Editing a nanobody against a bacterial cupin domain-containing protein

The target is a bacterial cupin domain-containing protein: MEQLVEVINLWADEEGVSHFRDIKIPLNAHPMGGALSEPLKTSGLWFRQTEENQDLGWHPAPRRQLVVTLSGGVAELTASDGEARLIHPGDIVLVEDTFGQGHKSKAFDGLPRNSIFIALED

The starting nanobody, numbered sequentially along its chain, is: QVQLVESGGSLVQPGGSLRLSCAASGRTFSIRDIGWFRQAPGKEREFVAAIYWKTGITNYADSAKGRFTLSRDNTKNTVYLQMNSLKPDDTAVYYCAALLSSRVPTYPEYYDYWGQGTQVTVSS

Computed backbone of the complex, before any changes:
């Protein structure tokens, strides 16, 4: 079994158009058991709760960050190239579309979500 | 590789019920969604319903809401589509398919593996 963590990446090209891609974070065997990635440097962390029936228009990400969905409903994220993804509890999104048109987000099933935002250092 | 085999298609009278099965085998841990699509003669393949493999969260086309129920048997790697209150317009070949990416489950072109199809005919 490959040891990796899958991350959905939302990023912006040179023209400011956002896109999705899939990133695989490799994990290495750990001397104490299990597996661990290389460390990521972070600058801050927020707990976030969305409202029922969230529906946000186009906006860029406020910063380069991981969004970890912990519980609740399903989010629909739409990139400005027209592609959409459904984000379920347990999914990790690396949001990097910090300029350009950004993305839309809405509560696909109308339910609120609990998440963690983790700002990454460059 | 994932293999999918549909079963349960039949001739049924309007207002009747039918349960379709989709048995998955192979690398089933890679499946993100199982979707059901249907295709009537001369029409494009259309989304019916999808179920998220891990949690059982479902997504239904408007034409299926309230009449169709999608469920998973975790012990058998099998997904069931229960179809109630069937109408002549439901006549089609029904396909199950496996989606391995985080793309939305409503577009057939995103699906990686497909079954051979099972015929459902709703007629007097």
């Amino acid at each position: 079994m490959e040891q990796l963590v899958e991350v959905i990446n939302l990023w912006a090209d040179e023209e400011g158009v956002s896109h999705f891609r899939d990133i695989k974070i490799p994990l290495n065997a750990h001397p104490m058991g299990g597996a661990l990635s290389e460390p990521l440097k972070t600058s801050g962390l927020w707990f976030r709760q969305t409202e029922e029936n969230q529906d946000l228009g186009w906006h860029p990400a406020p910063r380069r960050q991981l969004v970890v969905t912990l519980s609740g409903g399903v989010a629909e994220l739409t990139a400005s190239d027209g592609e959409a993804r459904l984000i379920h509890p347990g999914d990790i999104v690396l949001v990097e579309d910090t300029f350009g048109q950004g993305h839309k987000s809405k509560a696909f099933d109308g339910l609120p979500r609990n998440s963690i935002f983790i700002a990454l250092e460059d | 590789q994932v293999q999918l085999v549909e079963s349960g298609g039949s001739l049924v009278q309007p207002g009747g019920s039918l349960r379709l099965s989709c048995a998955a085998s192979g690398r089933t841990f890679s499946i993100r969604d199982i979707g059901w699509f249907r295709q009537a003669p001369g029409k494009e393949r259309e989304f019916v319903a999808a179920i998220y493999w891990k949690t059982g969260i479902t997504n239904y086309a408007d034409s299926a809401k309230g009449r169709f129920t999608l469920s998973r048997d975790n012990t058998k790697n099998t997904v069931y589509l229960q179809m109630n209150s069937l109408k002549p317009d439901d006549t089609a070949v029904y396909y199950c398919a496996a989606l391995l990416s985080s793309r939305v489950p409503t577009y057939p072109e995103y699906y990686d593996y497909w079954g051979q199809g099972t015929q459902v005919t709703v007629s007097s």

Every structure and binding outcome here is a prediction from a modelled interface, not a measurement.

Are R32E and Y52G together a gain-of-affinity change? The binder's R32, in CDR1, hydrogen-bonds to the backbone of target L86 and forms a salt bridge with target D91, while Y52, in CDR2, rests against target H88. No, predicted affinity falls sharply, and the starting design remains the incumbent. No reliable binding pose emerges. Placing glutamate opposite an aspartate probably turns attraction into repulsion, though the lost tyrosine ring may also matter.

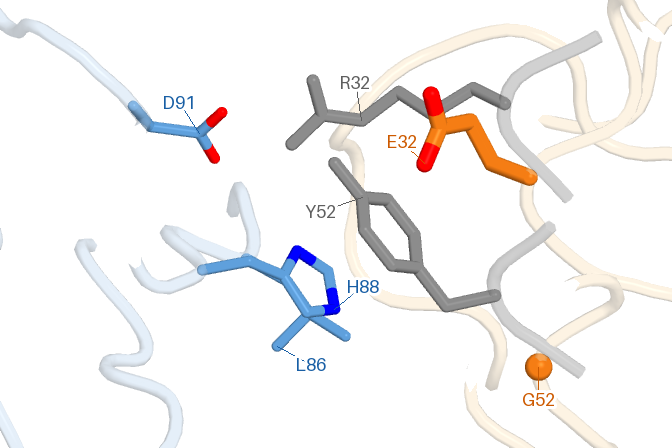
R32E and Y52G are shown near target L86, H88 and D91, with old side chains gray, new ones orange and target residues blue. These views use one predicted model apiece and draw its polar contacts as dashes; the text follows the consensus of the predictions, so the two can differ.

Could Y52R, S102A and Y110W cost the binder some of its grip? Y52 meets target H88; in CDR3, S102 sits against target I8 and hydrogen-bonds to target R85, and Y110 grazes target E83. Yes, the modelled grip loosens greatly, and the binder cannot be placed with confidence. Alanine lacks serine's hydrogen-bonding hydroxyl, but any of the three edits could be responsible.

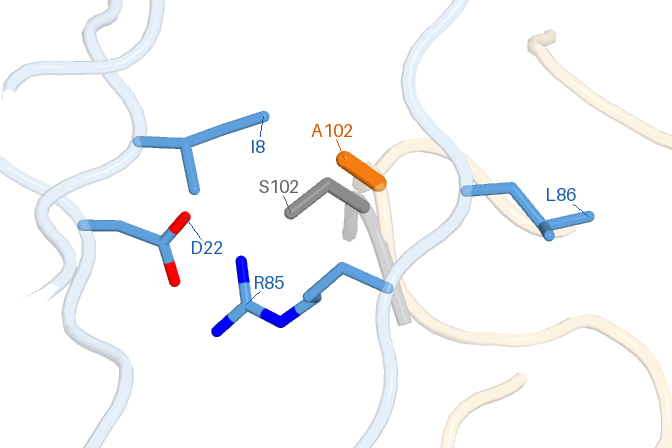
S102A is shown with target I8, D22, R85 and L86.

Is the S102Y variant, which changes only the serine beside target I8 and R85, predicted to bind more strongly? No, it appears to bind far more weakly, with no convincing pose. Tyrosine keeps a hydroxyl but carries it on a large ring, which suggests that this spot has little room to spare.

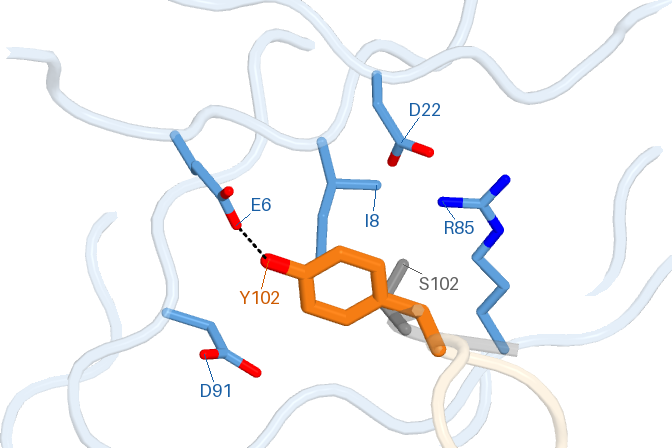
S102Y is shown with target I8, D22, R85 and D91.

Do Y52M and S102T gain affinity by replacing the ring at target H88 and the serine at target I8 and R85? No, they greatly reduce predicted affinity and leave the pose uncertain. Threonine adds only a methyl group, so the fit may be very tight, although the methionine clouds that reading.

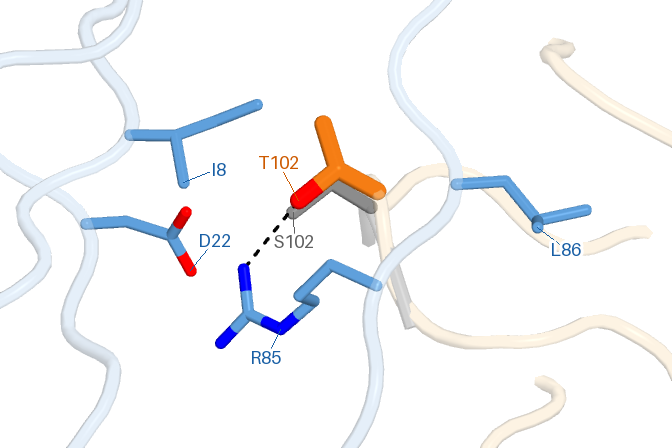
S102T is shown with target I8, D22, R85 and L86.

Could R32M and S102N weaken the grip, given that R32 holds target L86 and D91 and S102 meets target I8 and R85? Yes, the predicted grip is much looser, and no dependable complex forms in the model. Methionine cannot reproduce arginine's salt bridge, and asparagine may be too large for the serine's place.

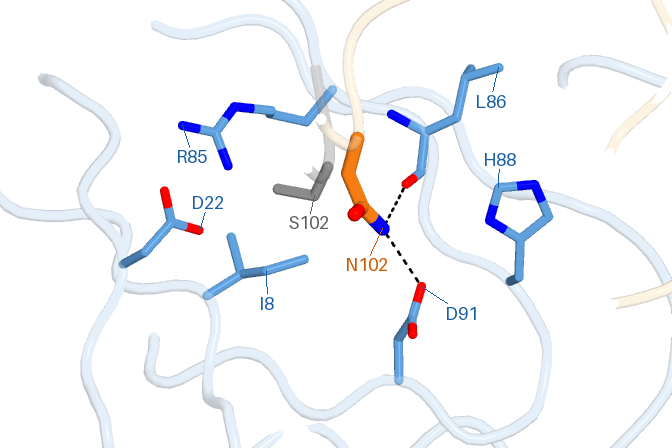
S102N is shown with target I8, D22, R85 and L86.

Is a variant with S102G, R103G and P105R predicted to bind more strongly? Along CDR3, S102 contacts target I8 and R85, R103 pairs with target E83 while lying against the like-charged R85, and P105 leans on target L86. No, it appears to bind far more weakly, and its placement is unresolved. Adding two glycines and removing a proline may leave the loop too flexible.

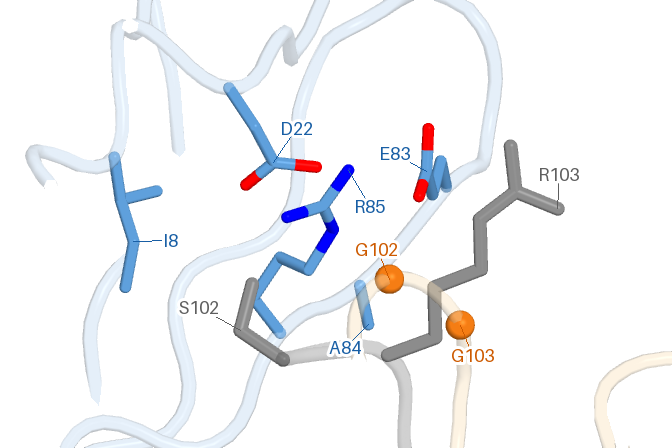
R103G and S102G, laid onto the earlier design's pose, are shown with target I8, E83, A84 and R85.

Is I57W, at a CDR2 isoleucine that only brushes target V74, a gain-of-affinity substitution? Yes, predicted affinity improves greatly, and this variant becomes the incumbent. W57 lies against target V74, L86, H88 and F108 and hydrogen-bonds to target D109. The broad indole ring probably covers a largely nonpolar patch that isoleucine hardly reaches, while its NH offers a hydrogen-bond donor.

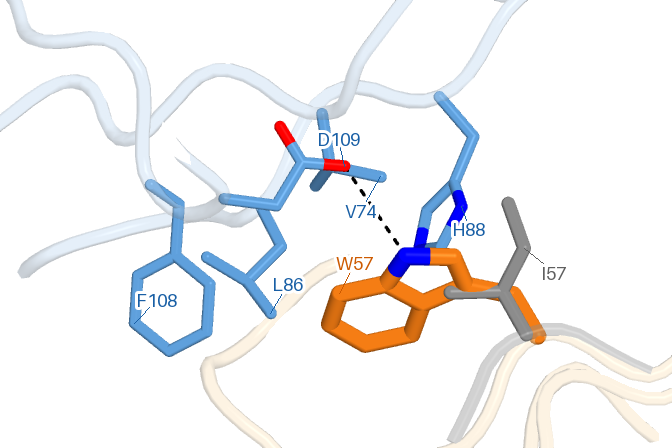
I57W is shown with target V74, L86, H88, F108 and D109.

Could Y52K and R103I cost the new incumbent some grip, with Y52 resting on target H88 and R103 engaging target E83 and R85? Yes, the computed grip loosens severely. The binder adopts a different pose, in which K52 forms a salt bridge with target D122 and I103 touches target I25 and L40. These contacts do not reveal which edit disfavors the original arrangement.

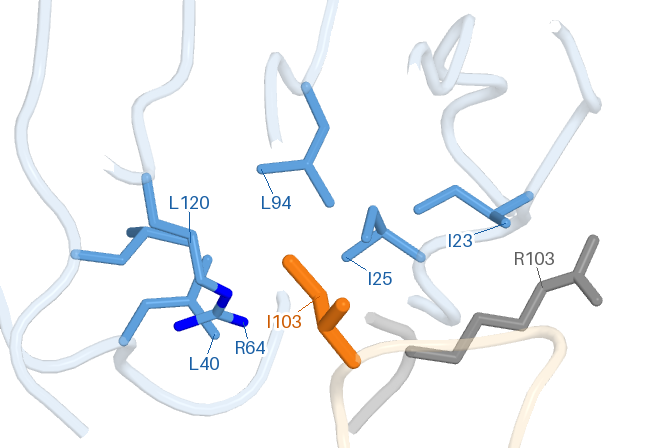
R103I is shown near target I25 and L40, with the incumbent laid onto the variant's pose.

Is the variant with Y52N and W57I, replacing the tyrosine at target H88 and the tryptophan spanning target V74, L86, H88 and F108, predicted to bind more strongly? No, it appears to bind much more weakly. Binder N52 still meets target H88, now joined by binder T55, but I57 reaches only target V74, and binder R32 loses its hydrogen bond to target L86. Uncovering the tryptophan's patch is the likeliest cause.

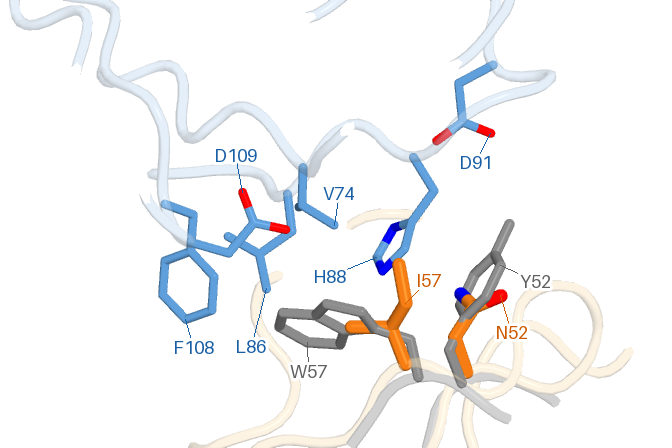
W57I and Y52N are shown with target V74, L86, H88 and F108.

Are K54R, N59L and S101T a gain-of-affinity combination? K54 in CDR2 and S101 in CDR3 have no lasting target contact, while N59 in CDR2 lies against target F108. Yes, predicted affinity improves, and all three edits join the incumbent. R54 hydrogen-bonds to the backbone of target P89, L59 stays on target F108, T101 skims target D22, and the unchanged S102 now also nestles against target R85. Arginine's reach and leucine's better match to an aromatic ring are both plausible contributors.

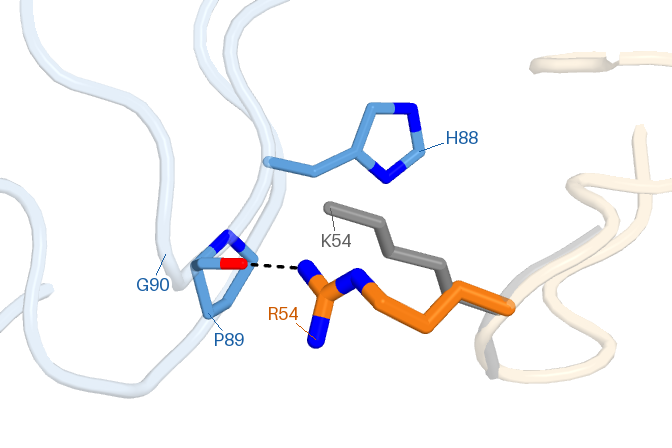
K54R is shown with target H88, P89 and G90.

Could T101I, S102F and Y110R loosen the grip? T101 and Y110 lightly touch target D22 and E83, respectively, whereas S102 fits against target I8 and R85, hydrogen-bonds to the latter and makes a backbone-to-backbone hydrogen bond with target L86. Yes, the predicted grip loosens drastically, with no trustworthy pose. As with S102Y, an aromatic ring probably crowds the spot where the two backbones meet.

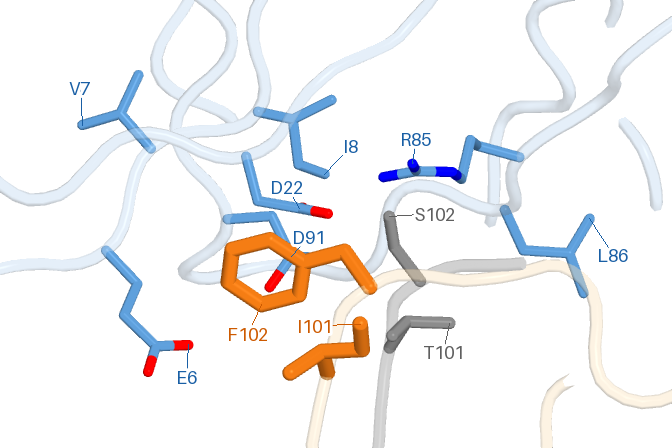
S102F and T101I are shown with target I8, D22, R85 and L86.

Is the variant with S102T and Y110K, which alters that same serine and the tyrosine grazing target E83, predicted to bind more strongly? No, it appears to bind far more weakly. Yet T102 keeps the serine's contacts, and K110 gives up only a marginal one. The contacts do not explain so large a drop.

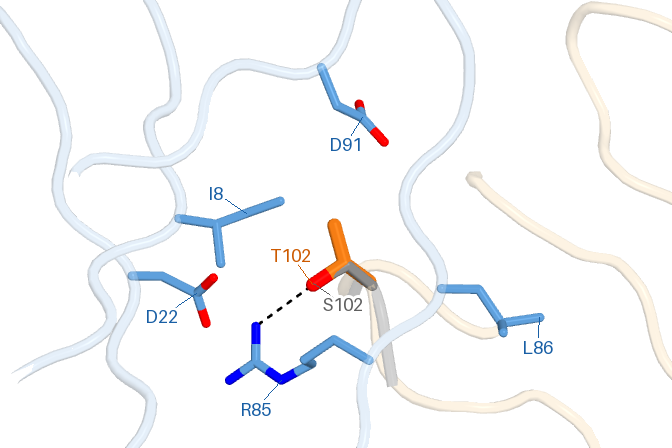
S102T is shown with target I8, R85, L86 and D91.

Do R54K, W57S and T106D raise affinity? R54 bonds to the backbone of target P89, W57 covers the patch around target V74, and T106 in CDR3 has no regular partner on the target. No, they reduce predicted affinity steeply. Neither K54 nor D106 holds a contact, S57 scarcely reaches target V74, and S102 loses its packing against target R85. Losing the indole probably accounts for much of this.

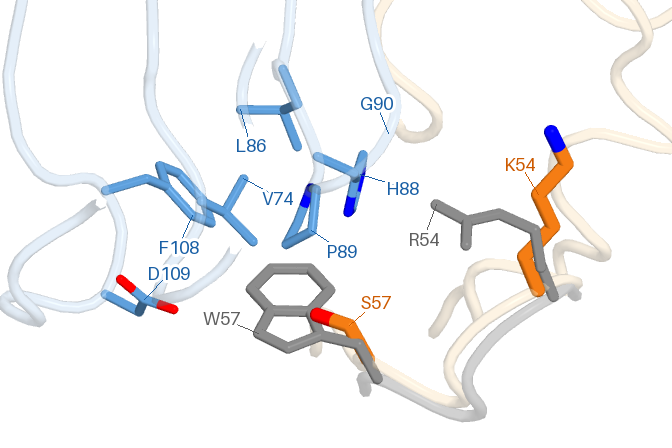
W57S and R54K are shown with target V74, H88, P89 and F108.

Could R54D and P105G cost some grip by replacing the arginine at target P89 and the proline on target L86? Yes, the modelled grip is far looser, and no pose is credible. Aspartate cannot donate arginine's hydrogen bond and may be repelled by target D91, while glycine may let CDR3 lose its shape.

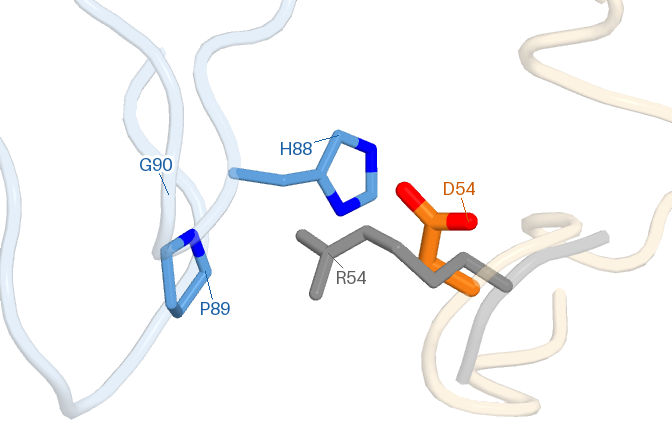
R54D is shown with target H88, P89 and G90.

Is the variant with W57S and L59N predicted to bind more strongly? Both old residues touch target F108, and W57 also reaches target V74, L86, H88 and D109. No, it appears to bind much more weakly. N59 still meets target F108, but S57 makes only glancing contact with target V74, which again points to the missing ring.

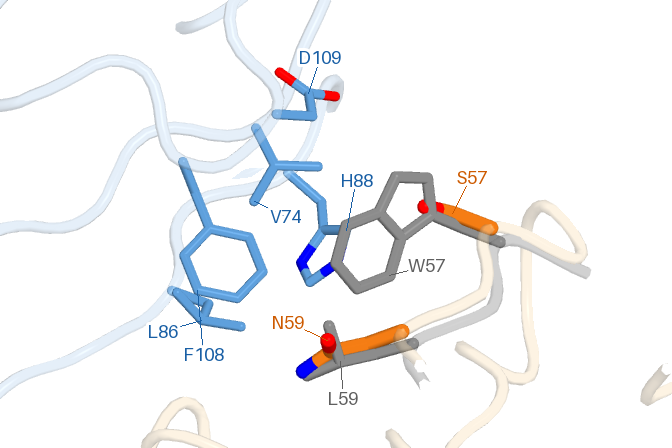
W57S and L59N are shown with target V74, L86, H88 and F108.

Is R103S a gain-of-affinity substitution, given that the arginine forms a salt bridge with target E83 and lies against target R85? No, predicted affinity is essentially unchanged, and the incumbent keeps R103. S103 only brushes target E83, A84 and R85. Relief from the neighboring positive charge may offset the lost salt bridge and packing.

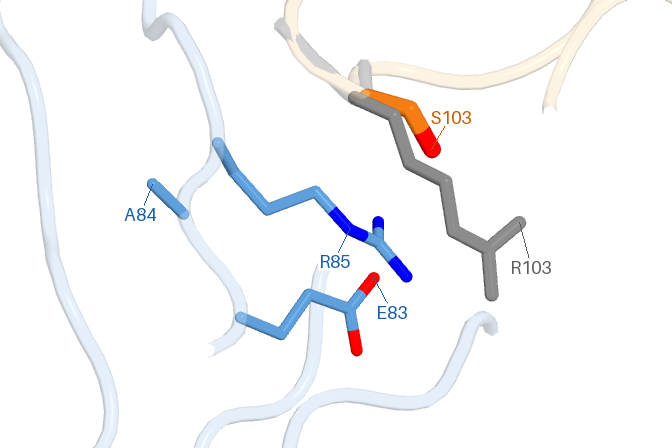
R103S is shown with target E83, A84 and R85.

Could R54S, W57M and R103Q weaken the grip? The old residues engage, in turn, the target's P89 backbone, its patch around V74, and its E83 and R85. Yes, the predicted grip loosens greatly. S54 has no stable contact, M57 reaches target V74 and H88 but misses L86 and F108, and Q103 rests on target R85. Since position 103 tolerates serine, the CDR2 edits are the likelier cause, with flexible methionine a poor substitute for a flat ring.

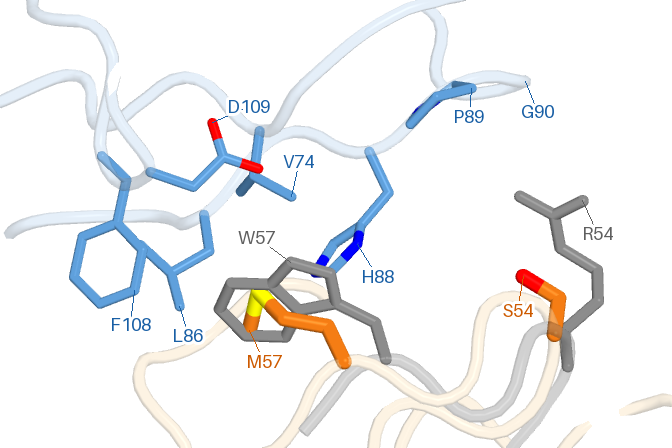
W57M and R54S are shown with target V74, L86, H88, P89 and F108.

Is the variant with Y52S and W53L predicted to bind more strongly? Y52 rests on target H88, and its CDR2 neighbor W53 has no persistent target contact. Yes, it appears to bind more strongly and becomes the incumbent. S52 only grazes target H88 and L53 still has no steady partner, but binder R54 now lies against target G90. Smaller side chains may let the loop settle closer, though the edited residues' own contacts do not explain the gain.

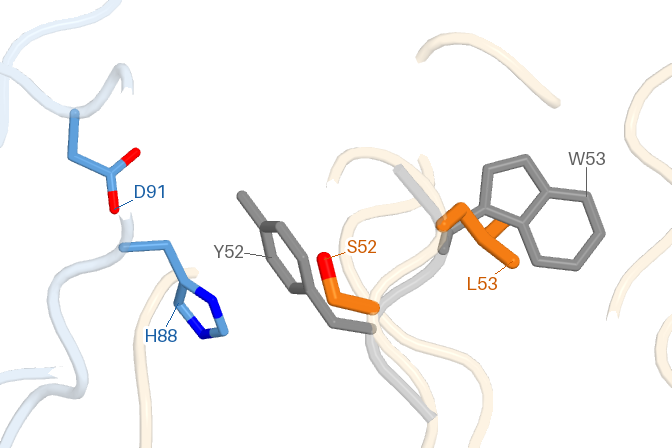
Y52S and W53L are shown with target H88 and D91.

The best design overall carries Y52S, W53L, K54R, I57W, N59L and S101T. It has a confidently modelled interface and is predicted to bind far more strongly than the start: QVQLVESGGSLVQPGGSLRLSCAASGRTFSIRDIGWFRQAPGKEREFVAAISLRTGWTLYADSAKGRFTLSRDNTKNTVYLQMNSLKPDDTAVYYCAALLTSRVPTYPEYYDYWGQGTQVTVSS

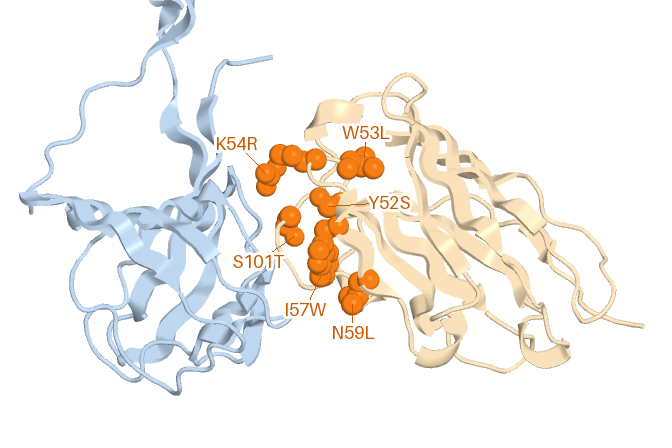
The final complex is shown with the target pale blue, the binder pale orange and the side chains that differ from the start as orange spheres.

Against this target, the predictions most clearly favor tryptophan at binder position 57, covering target V74, L86, H88 and F108. They also favor a design with leucine at 59 beside target F108 and arginine at 54, which in the final model meets target P89 and G90 and forms a salt bridge with target D91. Those two edits, like the smaller residues at 52 and 53, arrive in combinations, so their separate worth is uncertain.

The favored designs keep a small serine at 102, where CDR3 pairs with the backbone of target L86. They also keep R32 for target L86 and D91, and nonpolar V104 and P105 along the same target strand, although 32 and 105 are never edited alone and 104 is untested. Position 103 accepts serine about as well as arginine. The changes the predictions discourage are adding bulk at 102, shrinking W57 and, on the evidence of combined edits, placing acidic residues at 32 or 54 or glycines in the contacting stretch of CDR3.